Side-chain replacements in a minibinder against NADH-quinone oxidoreductase

Our target is NADH-quinone oxidoreductase from Pectinatus.

Target sequence: MKRSYVTLEILEQIQAACSAKIEFDKTLAKPPLLFKQGDFLAFMQMLKDKYNFIMLSNVTAVDYPECFEVIYHLTAIEDYKEIIIKFPVEKNKPQLPSVTEIWPAADFQEREQFDLMGIIFTGHPNLKRILLPDDFSGYPLRKDF

Starting binder sequence: GEEMKRKIRSLLKKIDKELGDNDAVVDYIVEKADGIPEVAMKLILRFYKMKNGKIEDETVVKIKELVEEIYS

The predicted pose of the binder on its target:
């Protein structure tokens, strides 16, 4: 069983089919879709419903100078195609909608990013620390920690 | 690569010898982190918590420092 990244044709179809503004760099081997503007949940729901990305493999975040970037790895089970979605959030108000209603597997992984990076997933049913002690002060994945 | 595996193994042995002696855990962390320190630290914390049930404050700080040394 071998996973492969979606084709450039599929990325272009997704970009054309959604009302959200997304961008990607065609020169990369595995171009992530960078979310720029629009209804994030509707975009993510479309990936599951119309493009069959029913498996959420990973939710993580990276601390860049200008933003935190939330990264999703999604897999279509039938053909094992993979896609990467990136969502930049502002560090002074680091929040985005929870995708737990789309992929229940996101539950614990969103809690991990809240716990370690301090990112708020709005609408998450139980957004509490999961790895660090309840009374731990701060967010150790941040570069300013 | 092989140097990153040695670094991650050394880090893990400093916080929990049995985790550091587990080549499957070392290999998984190196592969999945793919050079991204935030992913490496998350996975190290996850394996530590799964094995030990909890993580003390000083252990969190130690892991952060060790990861920063590896990725500096």

Every structure and outcome here reflects a computed picture of the interface, and none is a laboratory measurement.

1. The starting binder is our first template, and we begin with V to R at position 61, in helix 5. The valine has no steady contact with the target. Predicted affinity rises, and this candidate becomes the template. The arginine lies against the target's F145, probably because its longer side chain reaches a ring that valine cannot.

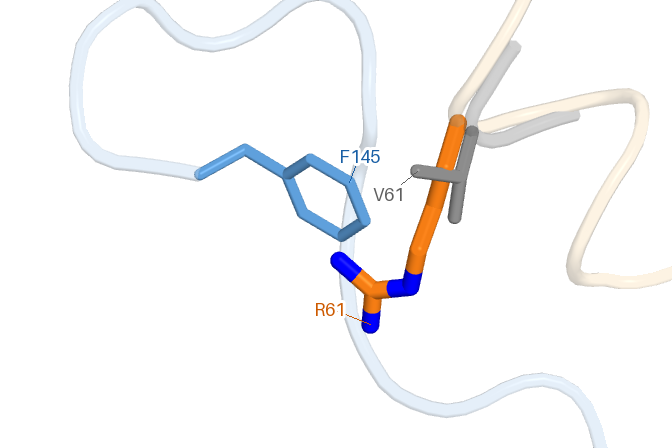
V to R at binder position 61 beside target F145, with the old side chain gray, the new one orange and the target's residues blue. Throughout, dashed lines are the polar contacts of just the one model drawn; a bond that most other predictions lack is treated as absent in the text.

2. In helix 4 we try L to G at position 45, where the leucine rests against the target's L116. The candidate ranks far worse, so we keep the template. The prediction cannot place this binder reliably, leaving no new contacts to examine. Glycine removes a hydrophobic side chain and tends to loosen a helix, and either effect could be responsible.

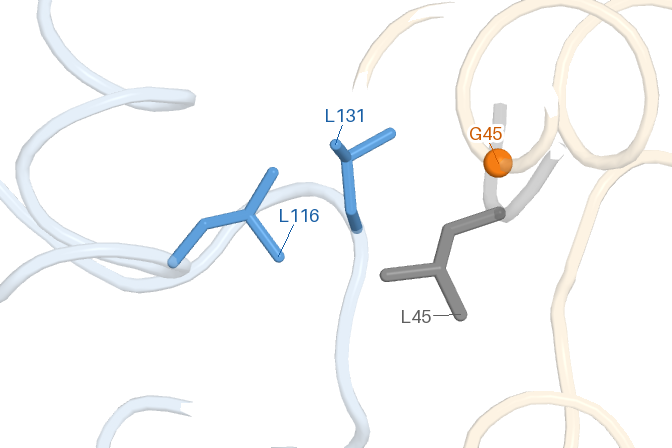
L to G at binder position 45, with target L116 and L131.

3. Next come R to S at position 46 and K to F at position 64. The arginine forms a salt bridge with the target's E112. The lysine hydrogen-bonds to the target's backbone at P140 and R142, and lies against its P140 and F145. Predicted binding is much weaker, and the template stays. No dependable binding arrangement emerges. Serine cannot form a salt bridge and a phenyl ring cannot supply those hydrogen bonds, but we cannot apportion the loss between them.

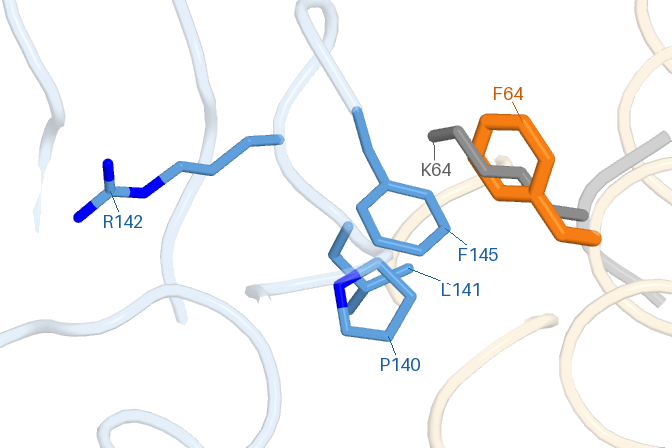
K to F at binder position 64, with target P140, L141, R142 and F145.

4. Now take K to A at position 49 with K to R at position 64. The binder's K49 hydrogen-bonds to the backbone of target I130 and touches target L131, while its K64 holds the target's backbone at P140 and R142. This candidate comes out behind in the prediction and is set aside. The alanine only grazes target L131. The arginine keeps the lysine's backbone bonds and adds one to target K143. Elsewhere, hydrogen bonds appear, but binder E38 and V60 lose contact with target L141 and L132, respectively. Lost packing may outweigh the added bonds, though neither replacement is tested alone.

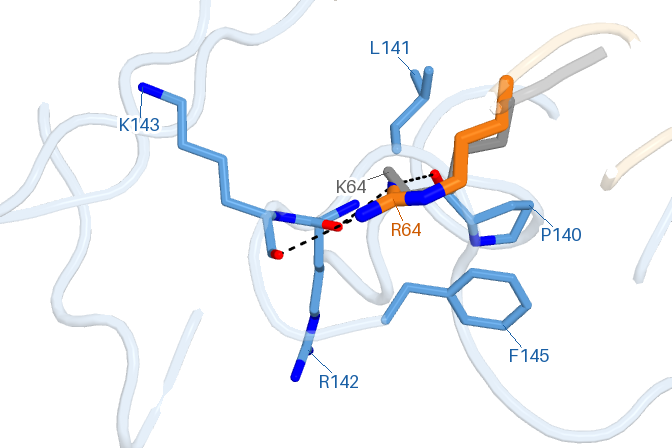
K to R at binder position 64, with target P140, L141, R142, K143 and F145.

5. Over in helix 3, we make K to E at position 32, where the lysine has no consistent partner on the target. The candidate ranks better and becomes the template. The glutamate only brushes the target's R3. Meanwhile binder K42 gains a hydrogen bond to target T60, and binder E38 loses one to the backbone of target D63. With so little direct contact, a plausible explanation is the removal of a positive charge near the target's arginine.

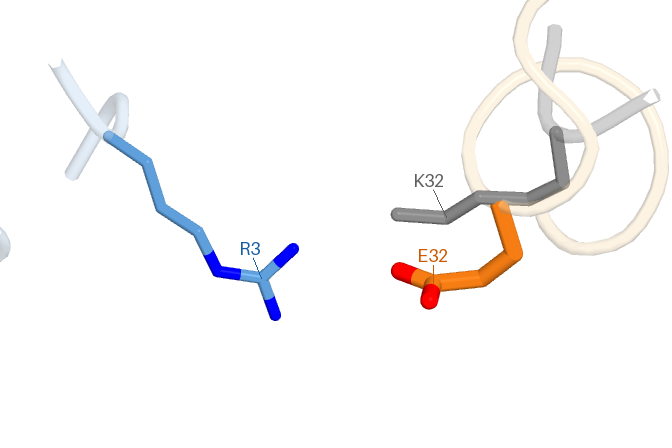
K to E at binder position 32, with target R3.

6. This candidate pairs V to Q at position 39 with K to W at position 64. The valine sits against target T60, and the lysine bonds to the target's P140 and R142 backbone and touches its F145. The pair is predicted to be severely damaging, and we keep neither. The glutamine retains T60 and adds a hydrogen bond to target H73. The tryptophan leans on target L141 without the backbone bonds, and binder K49 also loses its bond to target I130. Losing these polar anchors is a likely cause, although the glutamine may contribute.

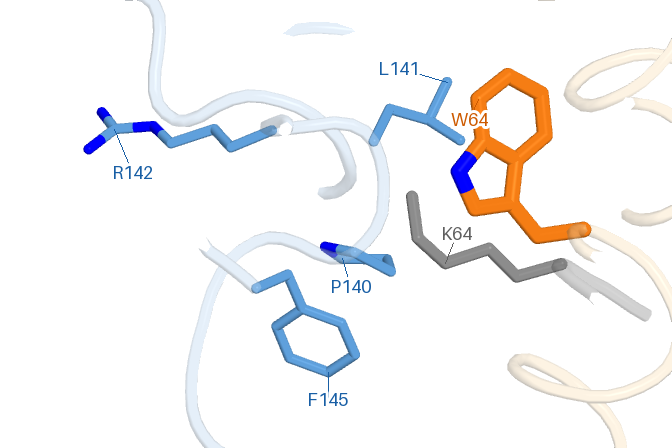
K to W at binder position 64, with target P140, L141, R142 and F145.

7. We now combine V to I at position 39 with I to L at position 55. The valine touches target T60, while the isoleucine, in a binder loop, only skims target L131 and P133. Predicted binding is stronger, and both replacements enter the template. Binder I39 now contacts the target's N58 as well as T60, and binder L55 settles against target L131 and L132. Modest adjustments of hydrophobic shape seem to improve the fit, but we cannot credit either one separately.

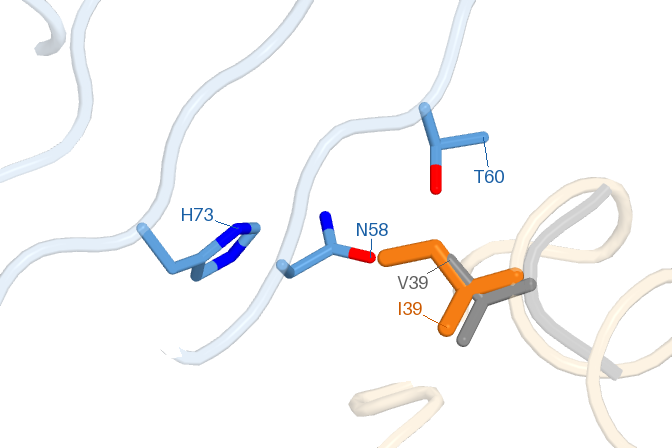
V to I at binder position 39, with target N58, T60 and H73.

8. Consider E to D at position 32. In the current template, this glutamate forms a salt bridge with the target's R3. Predicted affinity is about the same, so the glutamate stays. The shorter aspartate hydrogen-bonds to target N58 instead. Either the new bond compensates, or the salt bridge contributes little.

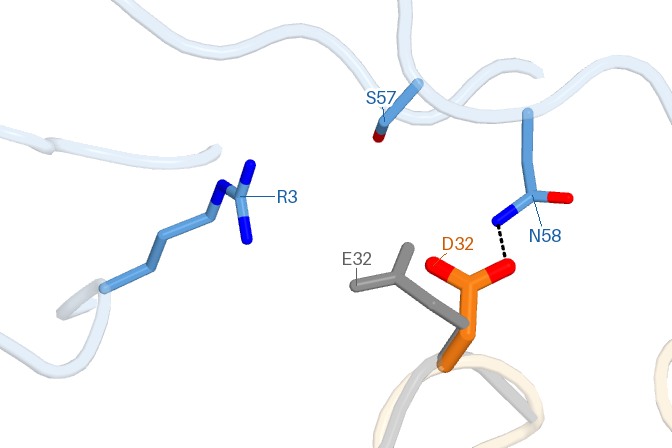
E to D at binder position 32, with target R3, S57 and N58.

9. Back in helix 4, we try K to L at position 42. The lysine hydrogen-bonds to the target's N58, T60 and Q109 and to its backbone at V59, and also touches target L116. Predicted affinity falls, and the template is unchanged. Leucine lies against target E112 and L116 but makes none of those bonds, and binder I39 loses its contact with target N58. This site appears to favor a polar tip that a purely hydrophobic side chain cannot offer.

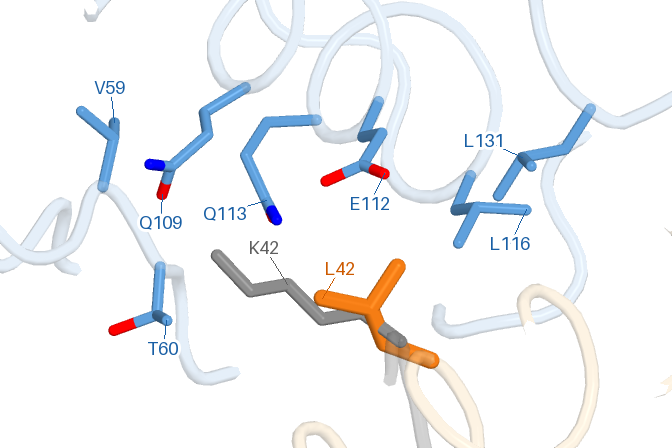
K to L at binder position 42, with target V59, T60, Q109, E112, Q113, L116 and L131.

10. Our next replacement is E to F at position 31, in helix 3, where the glutamate makes a salt bridge with target R3. The candidate ranks worse and is not carried forward. The phenylalanine makes only glancing contact with that arginine, and the neighboring binder E32 loses its salt bridge too. The likely cost is the loss of charge pairing here, for which the ring gives little in return.

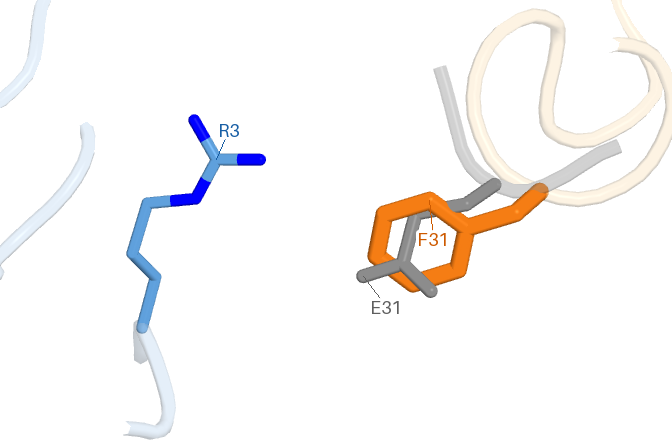
E to F at binder position 31, with target R3.

11. Here we make R to N at position 46 on its own. The arginine lies against the target's F108 and forms a salt bridge with its E112. This candidate comes out far behind in the prediction, and we retain the arginine. Asparagine still hydrogen-bonds to E112 and touches target L131, and binder K42 picks up a salt bridge with E112. These contacts apparently cannot stand in for a long, positive side chain that meets both the acid and the aromatic ring.

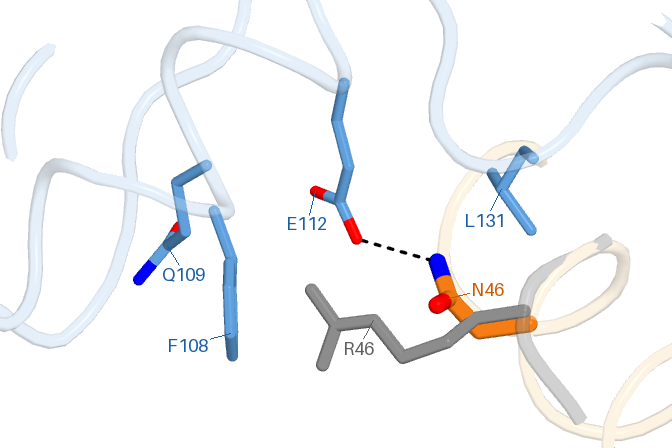
R to N at binder position 46, with target F108, Q109, E112 and L131.

12. We return to helix 3 for E to A at position 32, where the glutamate pairs with target R3. The replacement is predicted to be tolerated, with no real gain, and the template stays. Alanine makes no lasting contact with the target. Since glutamate, aspartate and alanine rank alike, the earlier gain at this position probably comes from removing lysine more than from adding an acid.

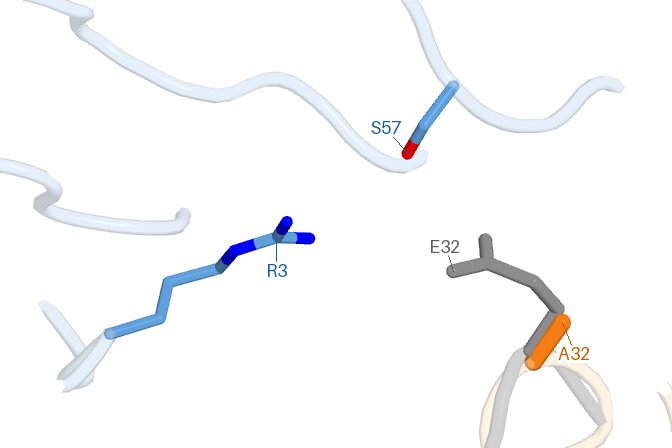
E to A at binder position 32, with target R3 and S57.

13. Now look at K to W at position 49, in helix 4. The lysine bonds to the backbone of target I130 and rests on target L131. The candidate ranks about level with the template, which we keep. Tryptophan gives up the hydrogen bond but contacts the target's F108 along with L131, so added hydrophobic contact may offset whatever that bond supplies.

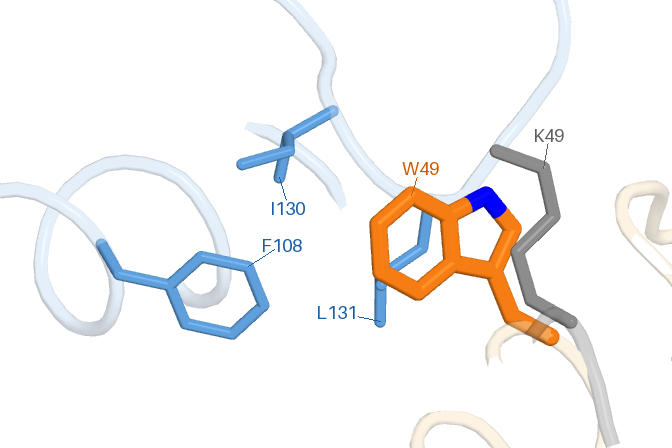
K to W at binder position 49, with target F108, I130 and L131.

14. With K to F at position 49, we replace the same lysine, the partner of target I130 and L131. Predicted binding is essentially unchanged, and the lysine remains. Phenylalanine touches only L131. This suggests that the backbone bond is dispensable when a sizable side chain still covers that target leucine.

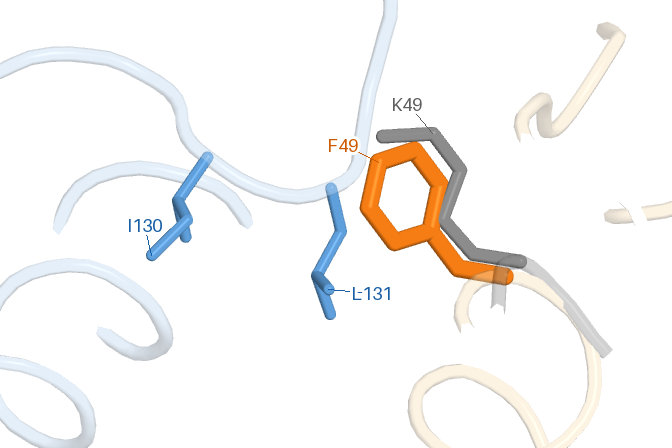
K to F at binder position 49, with target I130 and L131.

15. In helix 5 we try D to F at position 57, where the aspartate sits against the target's F136. Predicted affinity holds steady, and so does the template. The new ring touches target F145 as well as F136. Aromatic neighbors would seem to suit phenylalanine, and the contacts do not explain why it brings no gain.

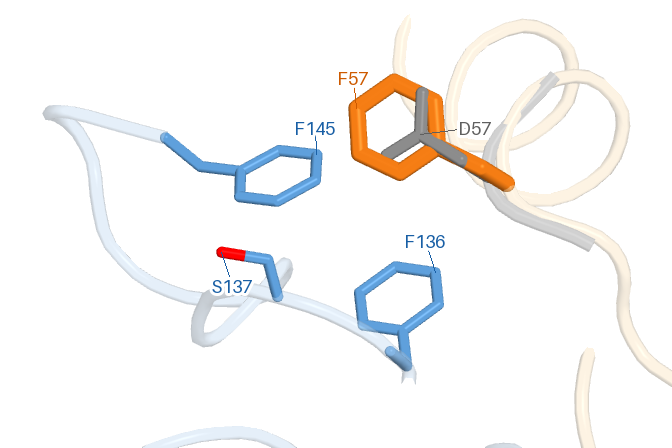
D to F at binder position 57, with target F136, S137 and F145.

16. This candidate joins L to Q at position 45 with L to G at position 55. The first leucine contacts target L116, and the second target L131 and L132. Predicted affinity falls sharply, and both leucines stay in the template. The binder no longer has a trustworthy placement on the target. Withdrawing hydrophobic partners from the target's leucines is the probable cause, though each replacement's share is unknown.

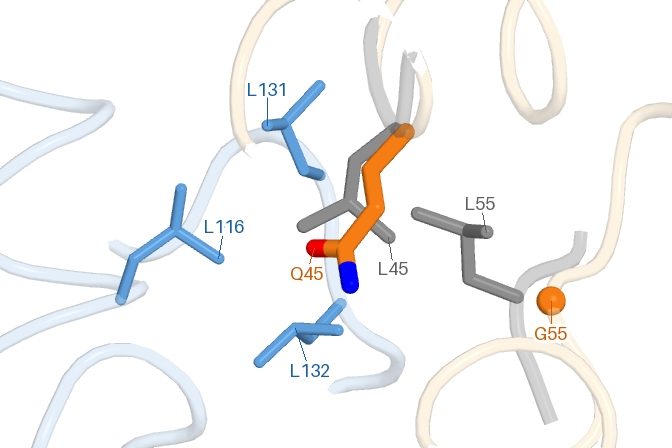
L to G at binder position 55 and L to Q at position 45, overlaid on the template's pose, with target L116, L131 and L132.

17. Next is D to L at position 57, again replacing the aspartate that touches target F136. The prediction puts the candidate about even with the template, and we do not adopt it. Leucine reaches the target's F136 and F145, and binder L45 gains contact with target L141. However, binder E38, M41 and V60 lose contact with target L141, P140 and F136, respectively. Packing seems to be redistributed with no net benefit.

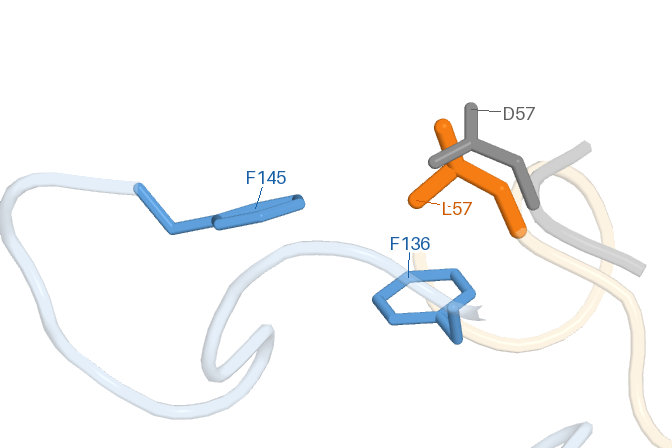
D to L at binder position 57, with target F136 and F145.

18. Take K to S at position 42, where the lysine bonds to the target's N58, V59, T60 and Q109 and touches its L116. Predicted binding is weaker, so the template stands. Serine hydrogen-bonds to target Q113 instead, and several surrounding contacts shift. Together with the leucine result, this suggests that neither polarity nor bulk is enough alone, and that lysine suits the site by combining reach with a charged, hydrogen-bonding tip.

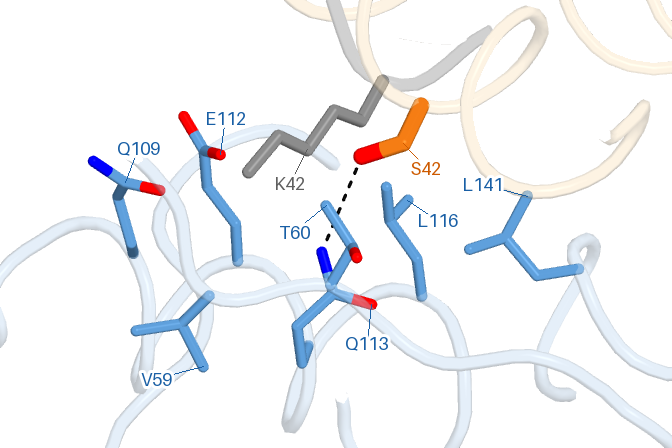
K to S at binder position 42, with target V59, T60, Q109, E112, Q113, L116 and L141.

19. We turn to D to W at position 57, where the aspartate lies beside target F136. The candidate ranks about the same, and the aspartate stays. Tryptophan spreads across the target's F136, P140 and F145, while binder E38, M41 and V60 lose the same contacts as with leucine here. All three hydrophobic replacements are neutral, so extra contact from this position appears to be worth little.

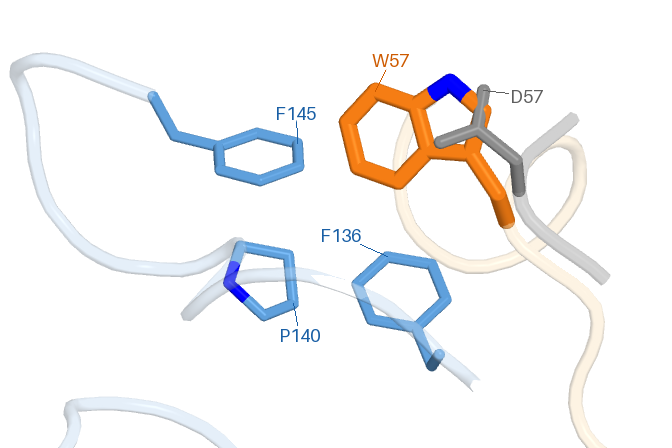
D to W at binder position 57, with target F136, P140 and F145.

The best design overall is candidate 7, which carries K to E at position 32, V to I at position 39, I to L at position 55 and V to R at position 61. It ranks far better than the starting binder, and its interface is predicted with confidence.

Final binder sequence: GEEMKRKIRSLLKKIDKELGDNDAVVDYIVEEADGIPEIAMKLILRFYKMKNGKLEDETVRKIKELVEEIYS

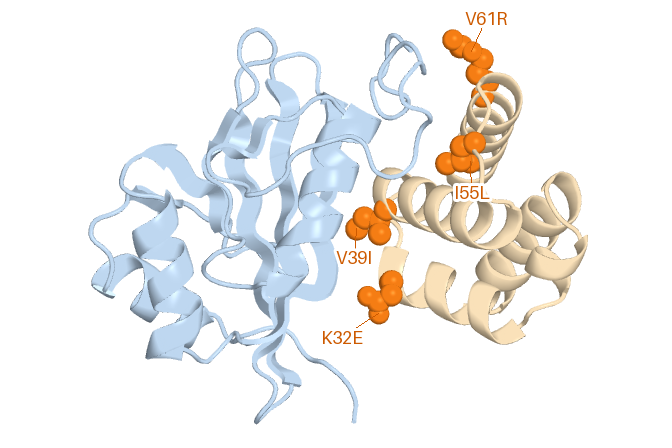
The whole final complex, with the target pale blue, the binder pale orange and the side chains that differ from the start as orange spheres.

So what does this target want from a binder? In helix 4, the predictions favor long, positive side chains around a hydrophobic one. Binder K42 reaches the target's N58, V59, T60 and Q109, binder R46 meets target F108 and E112, and binder L45 covers target L116. In helix 5, they favor arginine at position 61, against target F145. Lysine at position 64, bonded to the backbone of the same target loop, also looks worth keeping, though it is only ever replaced alongside another residue.

Around this core, the predictions favor isoleucine at position 39 and leucine at position 55 as a pair, and glutamate at position 31 facing target R3. There is more freedom elsewhere in the binder. Position 32 accepts either acid or alanine, position 49 accepts lysine, phenylalanine or tryptophan against target L131, and position 57 accepts large hydrophobic side chains without gaining from them.

The predictions argue against glycine at position 45, asparagine at 46, leucine or serine at 42, phenylalanine at 31 and lysine at 32. They also disfavor removing the leucines at 45 and 55 together, as well as both pairings that put an aromatic ring at 64. A new contact alone does not assure stronger predicted binding, so weigh each one against the contacts it displaces.